Biochemist: The target is integrase: MQPLPEVGDLVRDTATGRVGFYVRSVSGRFLIRAVHGGAEWEAEPVDVQPATPLHELRARTAEINARSRRGLGG

The starting antibody Fv, with its heavy (HC) and light (LC) chains each numbered sequentially, is: VH: QVQLVQSGAEVKKPGSSVKVSCKASGYTFAYYQIHWVRQAPGQGLEWMGEILAILDLTHYNQRFKGRVTITADESTSTAYMELSSLRSEDTAVYYCARPLQPVNLYFAIWGQGTLVTVSS VL: DIVMTQTPLSLSVTPGQPASISCRSSQSLLGLNQIQDLHWYLQKPGQSPQLLIYEASNRASGVPDRFSGSGSGTDFTLKISRVEAEDVGVYYCMQHFDSPATFGQGTKLEIK

The predicted pose of the binder on its target:
């Protein structure tokens, strides 16, 4: 159901609770980079979930509302 | 046509604060970090901190020890850097910058810079 | 903090001749992803910095192929095969392998 992460996707490692950017797959594990700086760690794919569905929806909702307020169809 | 456009030059007295804005266009603002880098006259570049708006997460260079506050307003696609308790040593050009992709650690797009002059 | 050391700090070059700038970091910049987290910027007079080379050896979009980067671990080099008048400015290396991001002191390139 969920596709594999794409490079740069914001993900959560549920085994540790850490959030980071997906870098790539390495030997059957996901390599994730810290949100700040270049620190990296490996996570099992089963433990990795998208990190930002609510924040993404909030950002998109604000953009749509701004467009509607100006009377422009998108 | 990704752009970062900063607010204009400021002249400030020691002990006051300054707030520099960085308005983003041409991309989904919340998904990319905004970094702040400054350059004192005749000097090199110094990283001050960053914000990732979608997570409301900030990270600061400890050199500034709580004098810097970075914020973002997603509705206006604008990041802000506020530096308090200004000293003459804070006279610099302040840049905002963004990576090419959120995973990247280098700064591909830069604002035009904002000169802040701190003098009595 | 990771210390970045550039040499030389100033370089005067006859047009058409090559130039080479060295950058050394106080620790390895090689990530688990096998990427060297070392980047080069050019700041032309009166301008914002612009990205030249990312991840040690990749040219940024629009950067002429006379610019090349190399190196690994702690030792990195930026080369300009044939310097032109438009190359004048200050060159900075930067790491963001670890926070805070830090820059070298800069190398001023002038035409002689």
């Amino acid at each position: 159901m969920q596709p594999l992460p794409e490079v740069g996707d914001l993900v959560r490692d549920t085994a540790t609770g850490r959030v980071g950017f997906y870098v790539r797959s390495v030997s059957g594990r996901f390599l994730i980079r810290a949100v700040h700086g270049g620190a990296e760690w490996e996570a099992e794919p089963v433990d990795v979930q998208p990190a930002t569905p609510l924040h993404e929806l909030r950002a998109r909702t604000a953009e749509i509302n701004a467009r509607s307020r100006r009377g422009l169809g998108g | 046509q990704v752009q970062l456009v900063q607010s204009g030059a400021e002249v400030k007295k020691p002990g006051s604060s300054v707030k520099v804005s960085c308005k983003a266009s041409g991309y989904t603002f919340a998904y990319y970090q905004i970094h702040w880098v400054r350059q004192a006259p005749g000097q090199g570049l110094e990283w001050m901190g960053e914000i990732l708006a979608i997570l409301d997460l900030t990270h600061y260079n400890q050199r500034f020890k709580g004098r810097v506050t970075i914020t973002a307003d997603e509705s206006t696609s604008t990041a802000y850097m506020e530096l308090s308790s200004l000293r003459s040593e804070d006279t610099a050009v302040y840049y905002c910058a963004r990576p090419l992709q959120p995973v990247n650690l280098y700064f591909a797009i830069w604002g035009q810079g904002t000169l802040v002059t701190v003098s009595s | 903090d990771i210390v970045m050391t550039q040499t030389p700090l100033s370089l005067s070059v006859t047009p058409g001749q090559p130039a080479s700038i060295s950058c050394r970091s106080s620790q390895s910049l090689l990530g688990l992803n096998q990427i060297q987290d070392l980047h080069w910027y050019l700041q032309k007079p009166g301008q914002s910095p612009q990205l030249l080379i990312y991840e040690a050896s990749n040219r940024a979009s629009g950067v002429p192929d006379r610019f090349s980067g190399s190196g690994s671990g702690t030792d990195f080099t930026l080369k300009i095969s044939r310097v032109e008048a438009e190359d004048v400015g200050v060159y900075y290396c930067m790491q963001h392998f670890d926070s805070p991001a830090t820059f070298g002191q800069g190398t001023k390139l002038e035409i002689k």

All structures and binding outcomes here are computed, not measured.

HC L55 and LC L32 have no assignable contacts, since the start lacks a reliable pose. If we make HC L55→N/LC L32→I, do we lose affinity?

Structural biologist: Yes, predicted affinity falls, so the start remains the baseline. This candidate has no reliable pose either, so contacts cannot explain the drop.

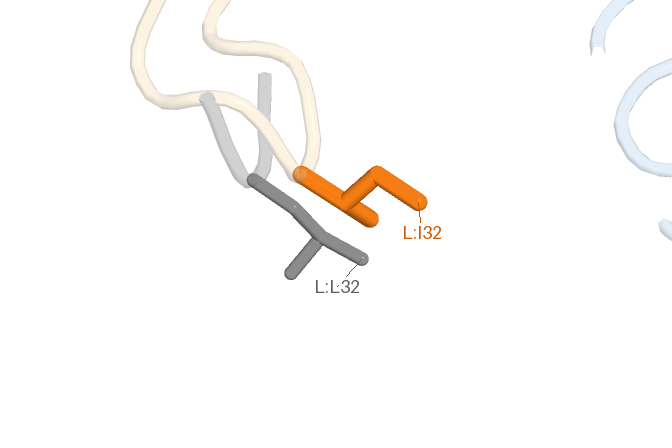
LC L32→I, with the old binder laid onto the new pose, shows the old side chain gray and the new orange; target residues, blue elsewhere, are too distant to draw. In every panel, a dashed line is a polar contact in that particular model; a bond that most other predictions lack is treated as absent in the text.

Biochemist: At those same leucines, HC L55→H/LC L32→H: good idea or bad idea for binding?

Structural biologist: Bad idea; modelled binding drops, and the baseline stays. The placement is still uncertain, and neither swap can be blamed alone.

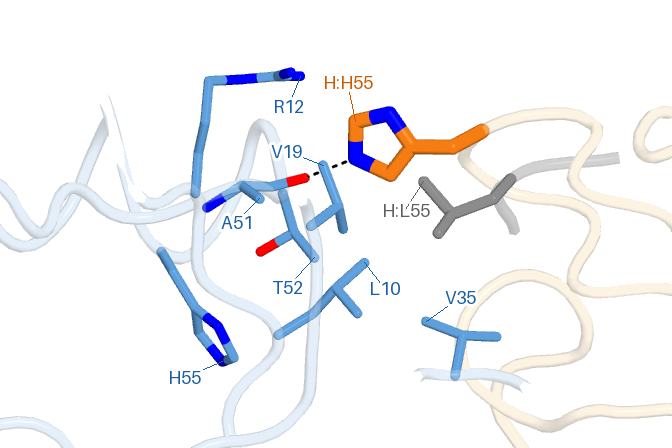
HC L55→H is shown with target residues including L10, V19, V35 and H55.

Biochemist: LC G31 and I35, in CDR-L1, also lack known contacts. State whether LC G31→H/I35→S is favourable or unfavourable.

Structural biologist: Favourable in the prediction, and it becomes the baseline. A credible pose appears, with LC H31 hydrogen-bonding to the target G38 backbone and resting against target G38 and E40. LC S35 grazes target R33. The swaps come together, so the credit belongs to the pair.

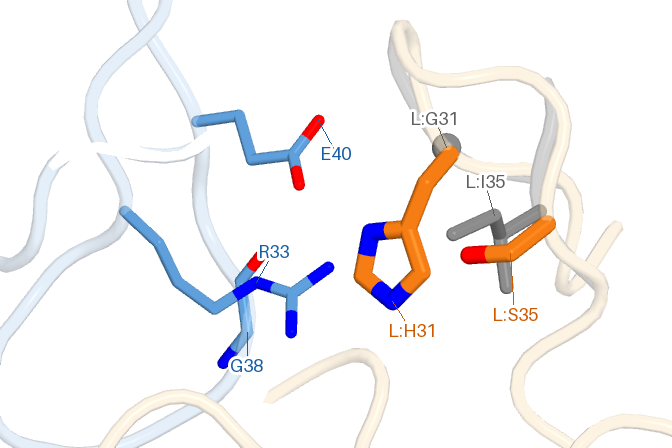
LC G31→H/I35→S is shown with target R33, G38 and E40.

Biochemist: LC N33 lies against target V23 and E40, hydrogen-bonding to E40 through backbone and side chain. After LC N33→S, does the antibody bind more or less avidly?

Structural biologist: More avidly, the prediction suggests, so we carry it forward. Serine keeps the bonds to target E40, and its backbone now bonds to target R24. A smaller side chain may let the loop settle against these strands.

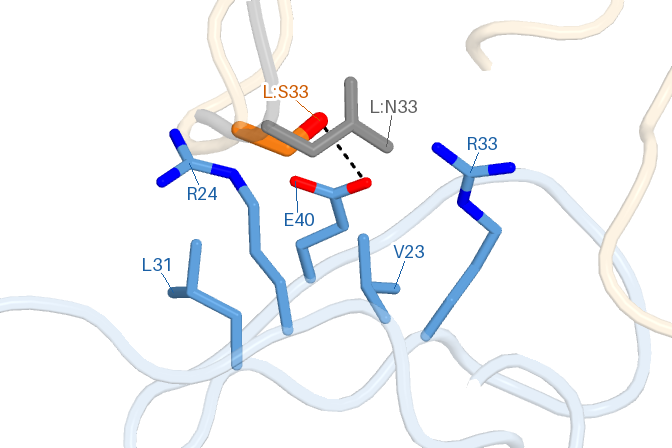
LC N33→S is shown with target V23, R24, L31, R33 and E40.

Biochemist: HC L55, in CDR-H2, now sits against target L10 and V35. Does HC L55→I cost affinity?

Structural biologist: No, predicted affinity is kept, and the baseline retains leucine. Isoleucine meets the same residues, so this hydrophobic patch probably accepts either shape.

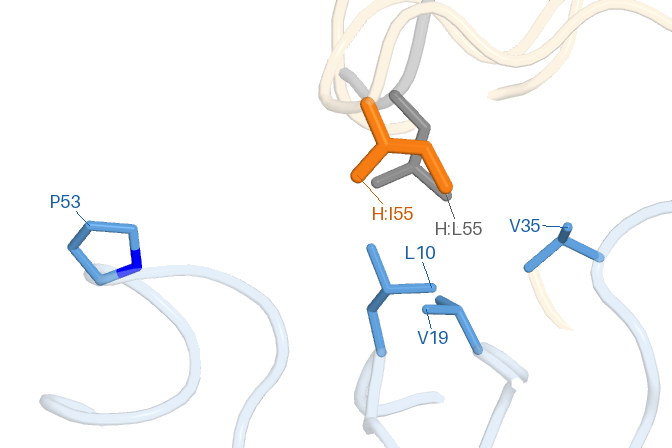
HC L55→I is shown with target L10, V19, V35 and P53.

Biochemist: LC F97, in CDR-L3, hydrogen-bonds backbone to backbone with target G38. Is LC F97→L a good or bad idea?

Structural biologist: Bad idea; predicted binding drops sharply, so phenylalanine stays. No trustworthy pose remains. Leucine could make the same backbone bond, so that contact doesn't explain the loss. Perhaps the aromatic ring supports the loop's shape.

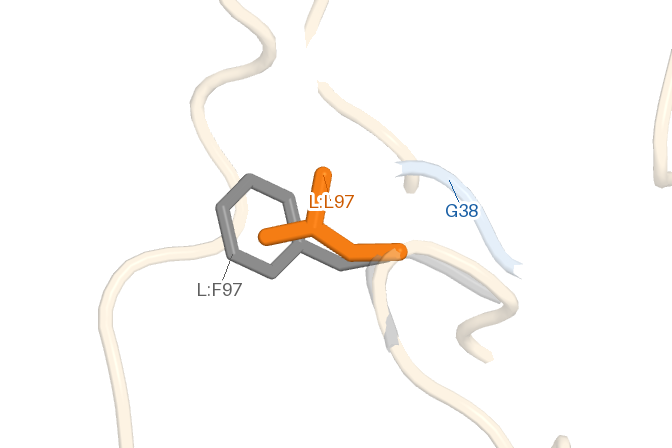
LC F97→L, laid onto the earlier design's pose, is shown with target G38.

Biochemist: HC L57, in CDR-H2, only brushes target V35. Is HC L57→S favourable or unfavourable?

Structural biologist: Favourable, as modelled, and this is the new baseline. Serine nestles against target H36 and hydrogen-bonds to it through backbone and hydroxyl. Elsewhere, HC Q33 gains a bond to the target V35 backbone, HC E50 bonds to target H36, and LC H96 meets target G37. A small polar residue seems to let this whole target loop seat better.

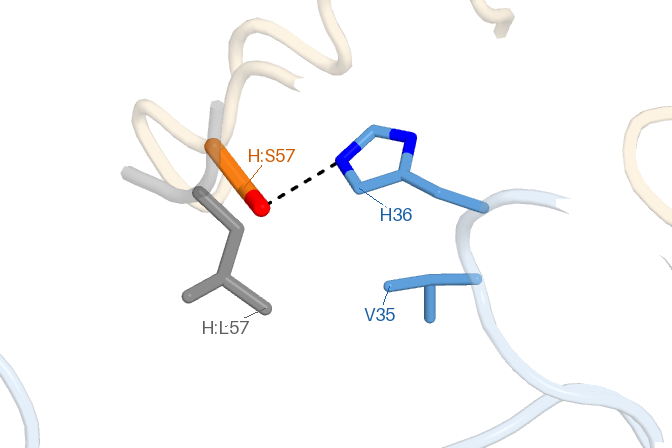
HC L57→S is shown with target V35 and H36.

Biochemist: LC H31 bonds to the target G38 backbone and contacts target G38 and E40. After LC H31→T, is binding more or less avid?

Structural biologist: Apparently neither; predicted binding looks unchanged, and histidine stays. Threonine only skims target E40, while HC L105 gains contact with target G37. The histidine's contacts appear dispensable, or that gain may offset their loss.

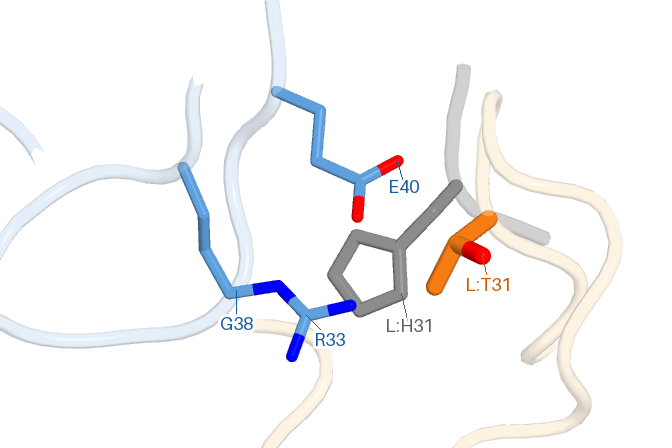
LC H31→T is shown with target R33, G38 and E40.

Biochemist: HC S57 bonds to target H36, and HC P102, in CDR-H3, rests on target F21. If we make HC S57→H/P102→S, do we lose affinity?

Structural biologist: Yes, computed affinity falls, and neither swap is kept. HC H57 leans on target V35, and both this position and HC E50 lose their bonds to target H36. HC S102 still touches target F21 and bonds to the target G8 backbone, while HC Y31 reaches target H55. The lost bonds probably outweigh these gains, though neither swap is isolated.

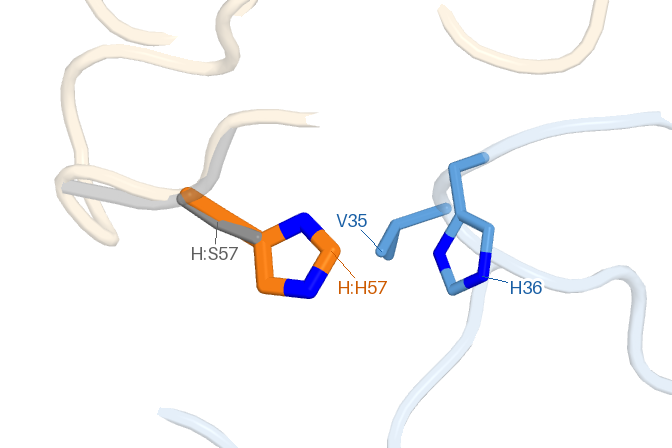
HC S57→H, with the old binder laid onto the new pose, is shown with target V35 and H36.

Biochemist: LC S33 bonds to target R24 and E40 through its backbone, and to E40 through its hydroxyl. LC S33→A: good idea or bad?

Structural biologist: Neither, really. Predicted binding holds steady, and serine stays. Alanine keeps only the backbone bonds, which suggests that serine's advantage over asparagine comes from small size more than from its hydroxyl.

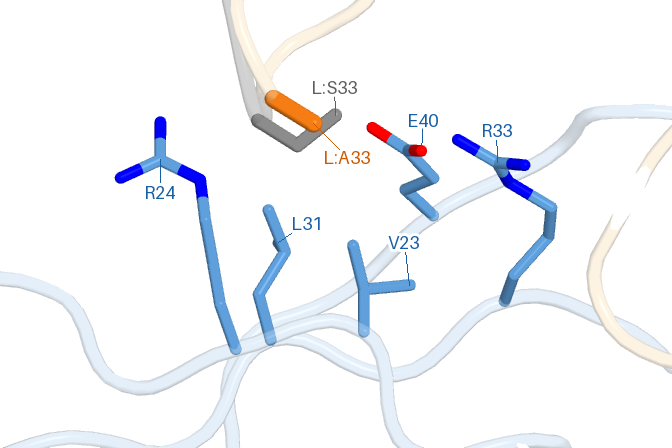
LC S33→A is shown with target V23, R24, L31, R33 and E40.

Biochemist: HC T58, in CDR-H2, just grazes target H36. State whether HC T58→V is favourable or unfavourable.

Structural biologist: Neither; it looks neutral in the prediction, so the baseline stands. Valine makes the same glancing contact, and threonine's hydroxyl probably adds little.

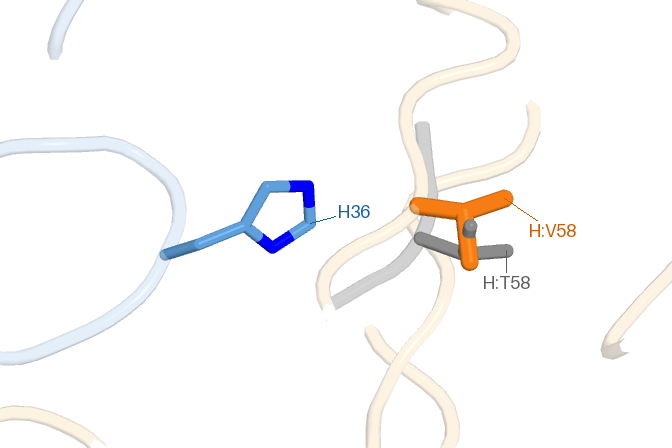
HC T58→V is shown with target H36.

Biochemist: In that loop, HC I54 brushes target P53 and L57, as HC T58 does target H36. After HC I54→Y/T58→S, does it bind more or less avidly?

Structural biologist: Apparently neither; modelled binding is similar, and we keep the baseline. Tyrosine lies against target L10 and P53, and serine still grazes target H36, but HC V103 loses its packing against target R33. Gain and loss may cancel.

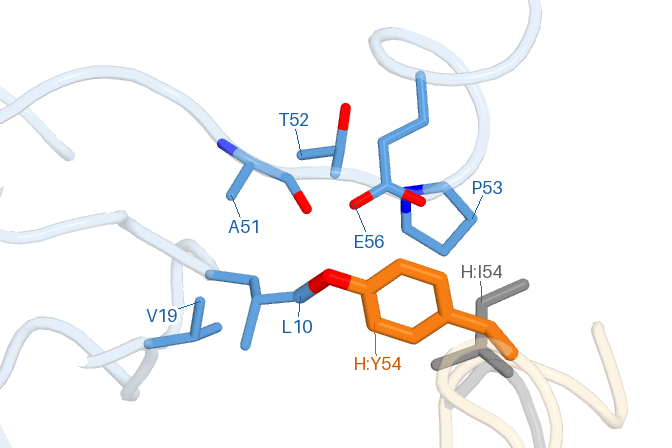
HC I54→Y is shown with target residues including L10, V19 and P53.

Biochemist: From that same light contact with target P53 and L57, does HC I54→R lose affinity?

Structural biologist: No, affinity is expected to hold, and isoleucine stays. Arginine rests on target L10, and LC S33 gains a bond to target R33. Tolerance of a long, charged side chain suggests that HC 54 has room to spare.

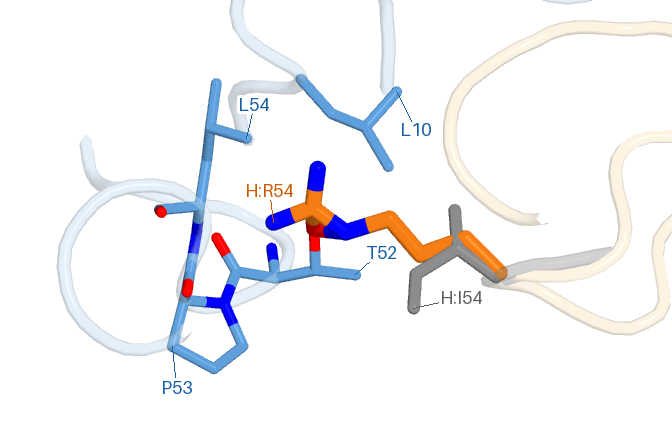
HC I54→R, with the old binder laid onto the new pose, is shown with target L10, T52, P53 and L54.

Biochemist: HC S57 bonds to target H36, while HC L105, in CDR-H3, presses against target R33 and G38. HC S57→L/L105→V: good idea or bad?

Structural biologist: Bad idea; predicted binding drops, and the baseline stands. HC L57 contacts target V35 and E63 but lacks the bonds to target H36. The shorter HC V105 scarcely reaches target R33, G37 and G38. Leucine's earlier showing at HC 57 makes it a likely cause, while valine's share is unknown.

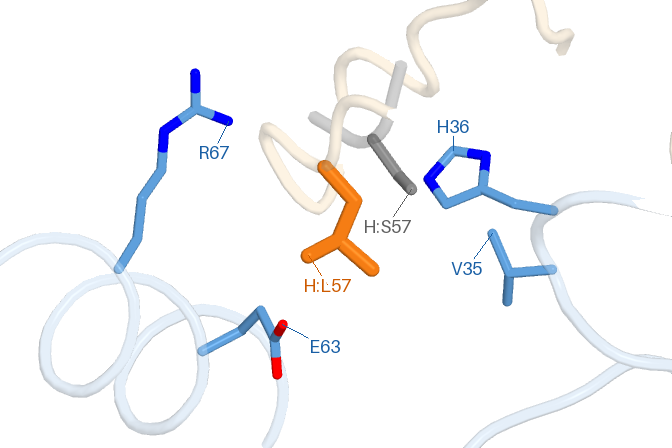
HC S57→L is shown with target V35, H36, E63 and R67.

Biochemist: HC E50, in CDR-H2, touches and hydrogen-bonds to target H36. Is HC E50→Q favourable or unfavourable?

Structural biologist: Strongly unfavourable in the prediction, so glutamate stays. The candidate can no longer be placed reliably. Glutamine is similar in size but neutral, so the charged carboxylate probably matters as a partner for the histidine ring.

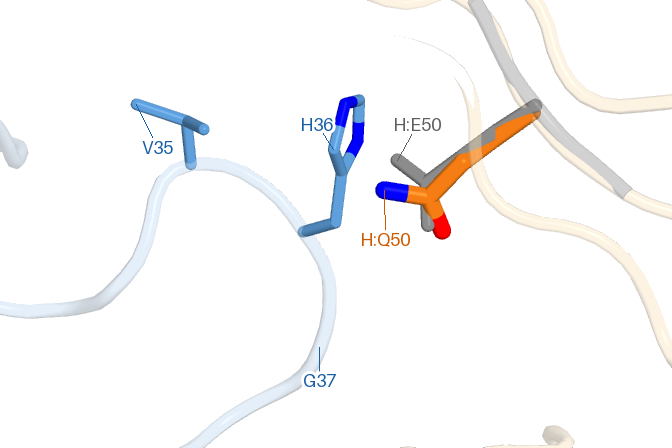
HC E50→Q, laid onto the earlier design's pose, is shown with target V35, H36 and G37.

Biochemist: HC Q33, in CDR-H1, bonds to the target V35 backbone. After HC Q33→N, does it bind more or less avidly?

Structural biologist: More avidly, by the prediction, and this becomes the baseline. Asparagine keeps that bond and also bonds to target H36, while HC L105 gains contact with target G37. The shorter side chain seems to place its amide better against this loop.

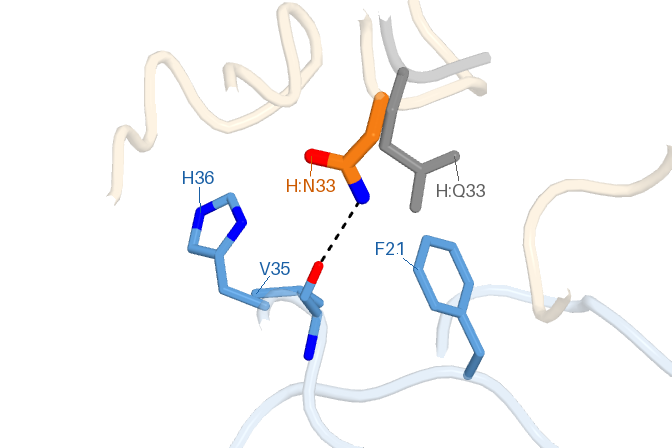
HC Q33→N is shown with target F21, V35 and H36.

Biochemist: HC I54 now rests on target H55. LC H96, in CDR-L3, contacts target G37 and bonds backbone to backbone with target G38. If we make HC I54→S/LC H96→Y, do we lose affinity?

Structural biologist: No, computed affinity is kept, and the baseline is unchanged. HC S54 trades its packing for a backbone bond with target L54. LC Y96 keeps the histidine's contacts and adds a bond to the target G37 backbone. Both swaps may be tolerated, or their effects may cancel.

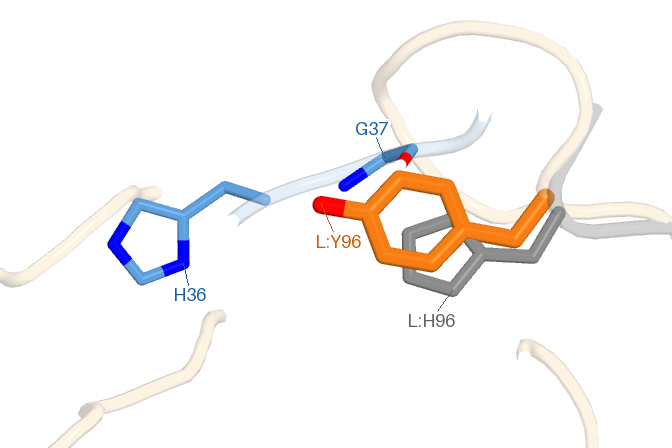
LC H96→Y is shown with target H36 and G37.

Biochemist: Which design is best overall?

Structural biologist: The one carrying HC Q33→N/L57→S and LC G31→H/N33→S/I35→S. It has a confidently modelled interface and is predicted to bind far better than the start.

Its sequence is: VH: QVQLVQSGAEVKKPGSSVKVSCKASGYTFAYYNIHWVRQAPGQGLEWMGEILAILDSTHYNQRFKGRVTITADESTSTAYMELSSLRSEDTAVYYCARPLQPVNLYFAIWGQGTLVTVSS VL: DIVMTQTPLSLSVTPGQPASISCRSSQSLLHLSQSQDLHWYLQKPGQSPQLLIYEASNRASGVPDRFSGSGSGTDFTLKISRVEAEDVGVYYCMQHFDSPATFGQGTKLEIK

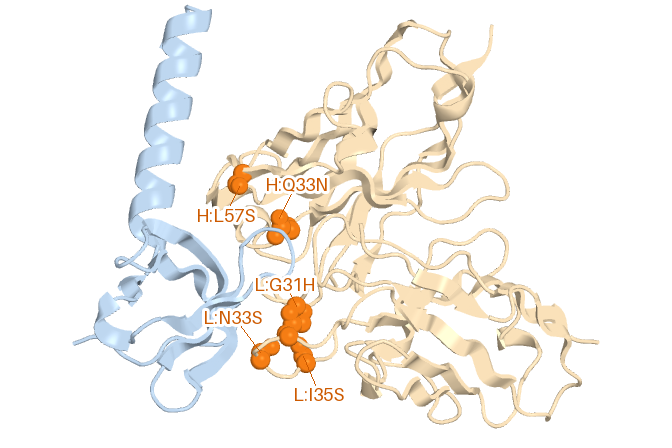
The final complex shows the target pale blue and the binder pale orange, with side chains that differ from the start as orange spheres.

Biochemist: What does this target want from a binder?

Structural biologist: The predictions favour a close, polar fit around the target loop from V35 to G38. Target H36 is central, and is best served by a short amide at HC 33, a carboxylate at HC 50 and a small hydroxyl side chain at HC 57. The backbones of LC H96 and F97 hold target G38, and a small residue at LC 33 suits backbone bonding to target R24 and E40.

Alongside, nonpolar HC L52, L55, P102 and V103 cover the patch formed by target L10, F21 and V35, while HC L105 lies against target R33, G37 and G38. HC 54 and 58 look permissive, and LC 31 accepts histidine or threonine. The predictions argue against bulk at HC 57, neutralising HC E50, or trading the ring of LC F97 for leucine.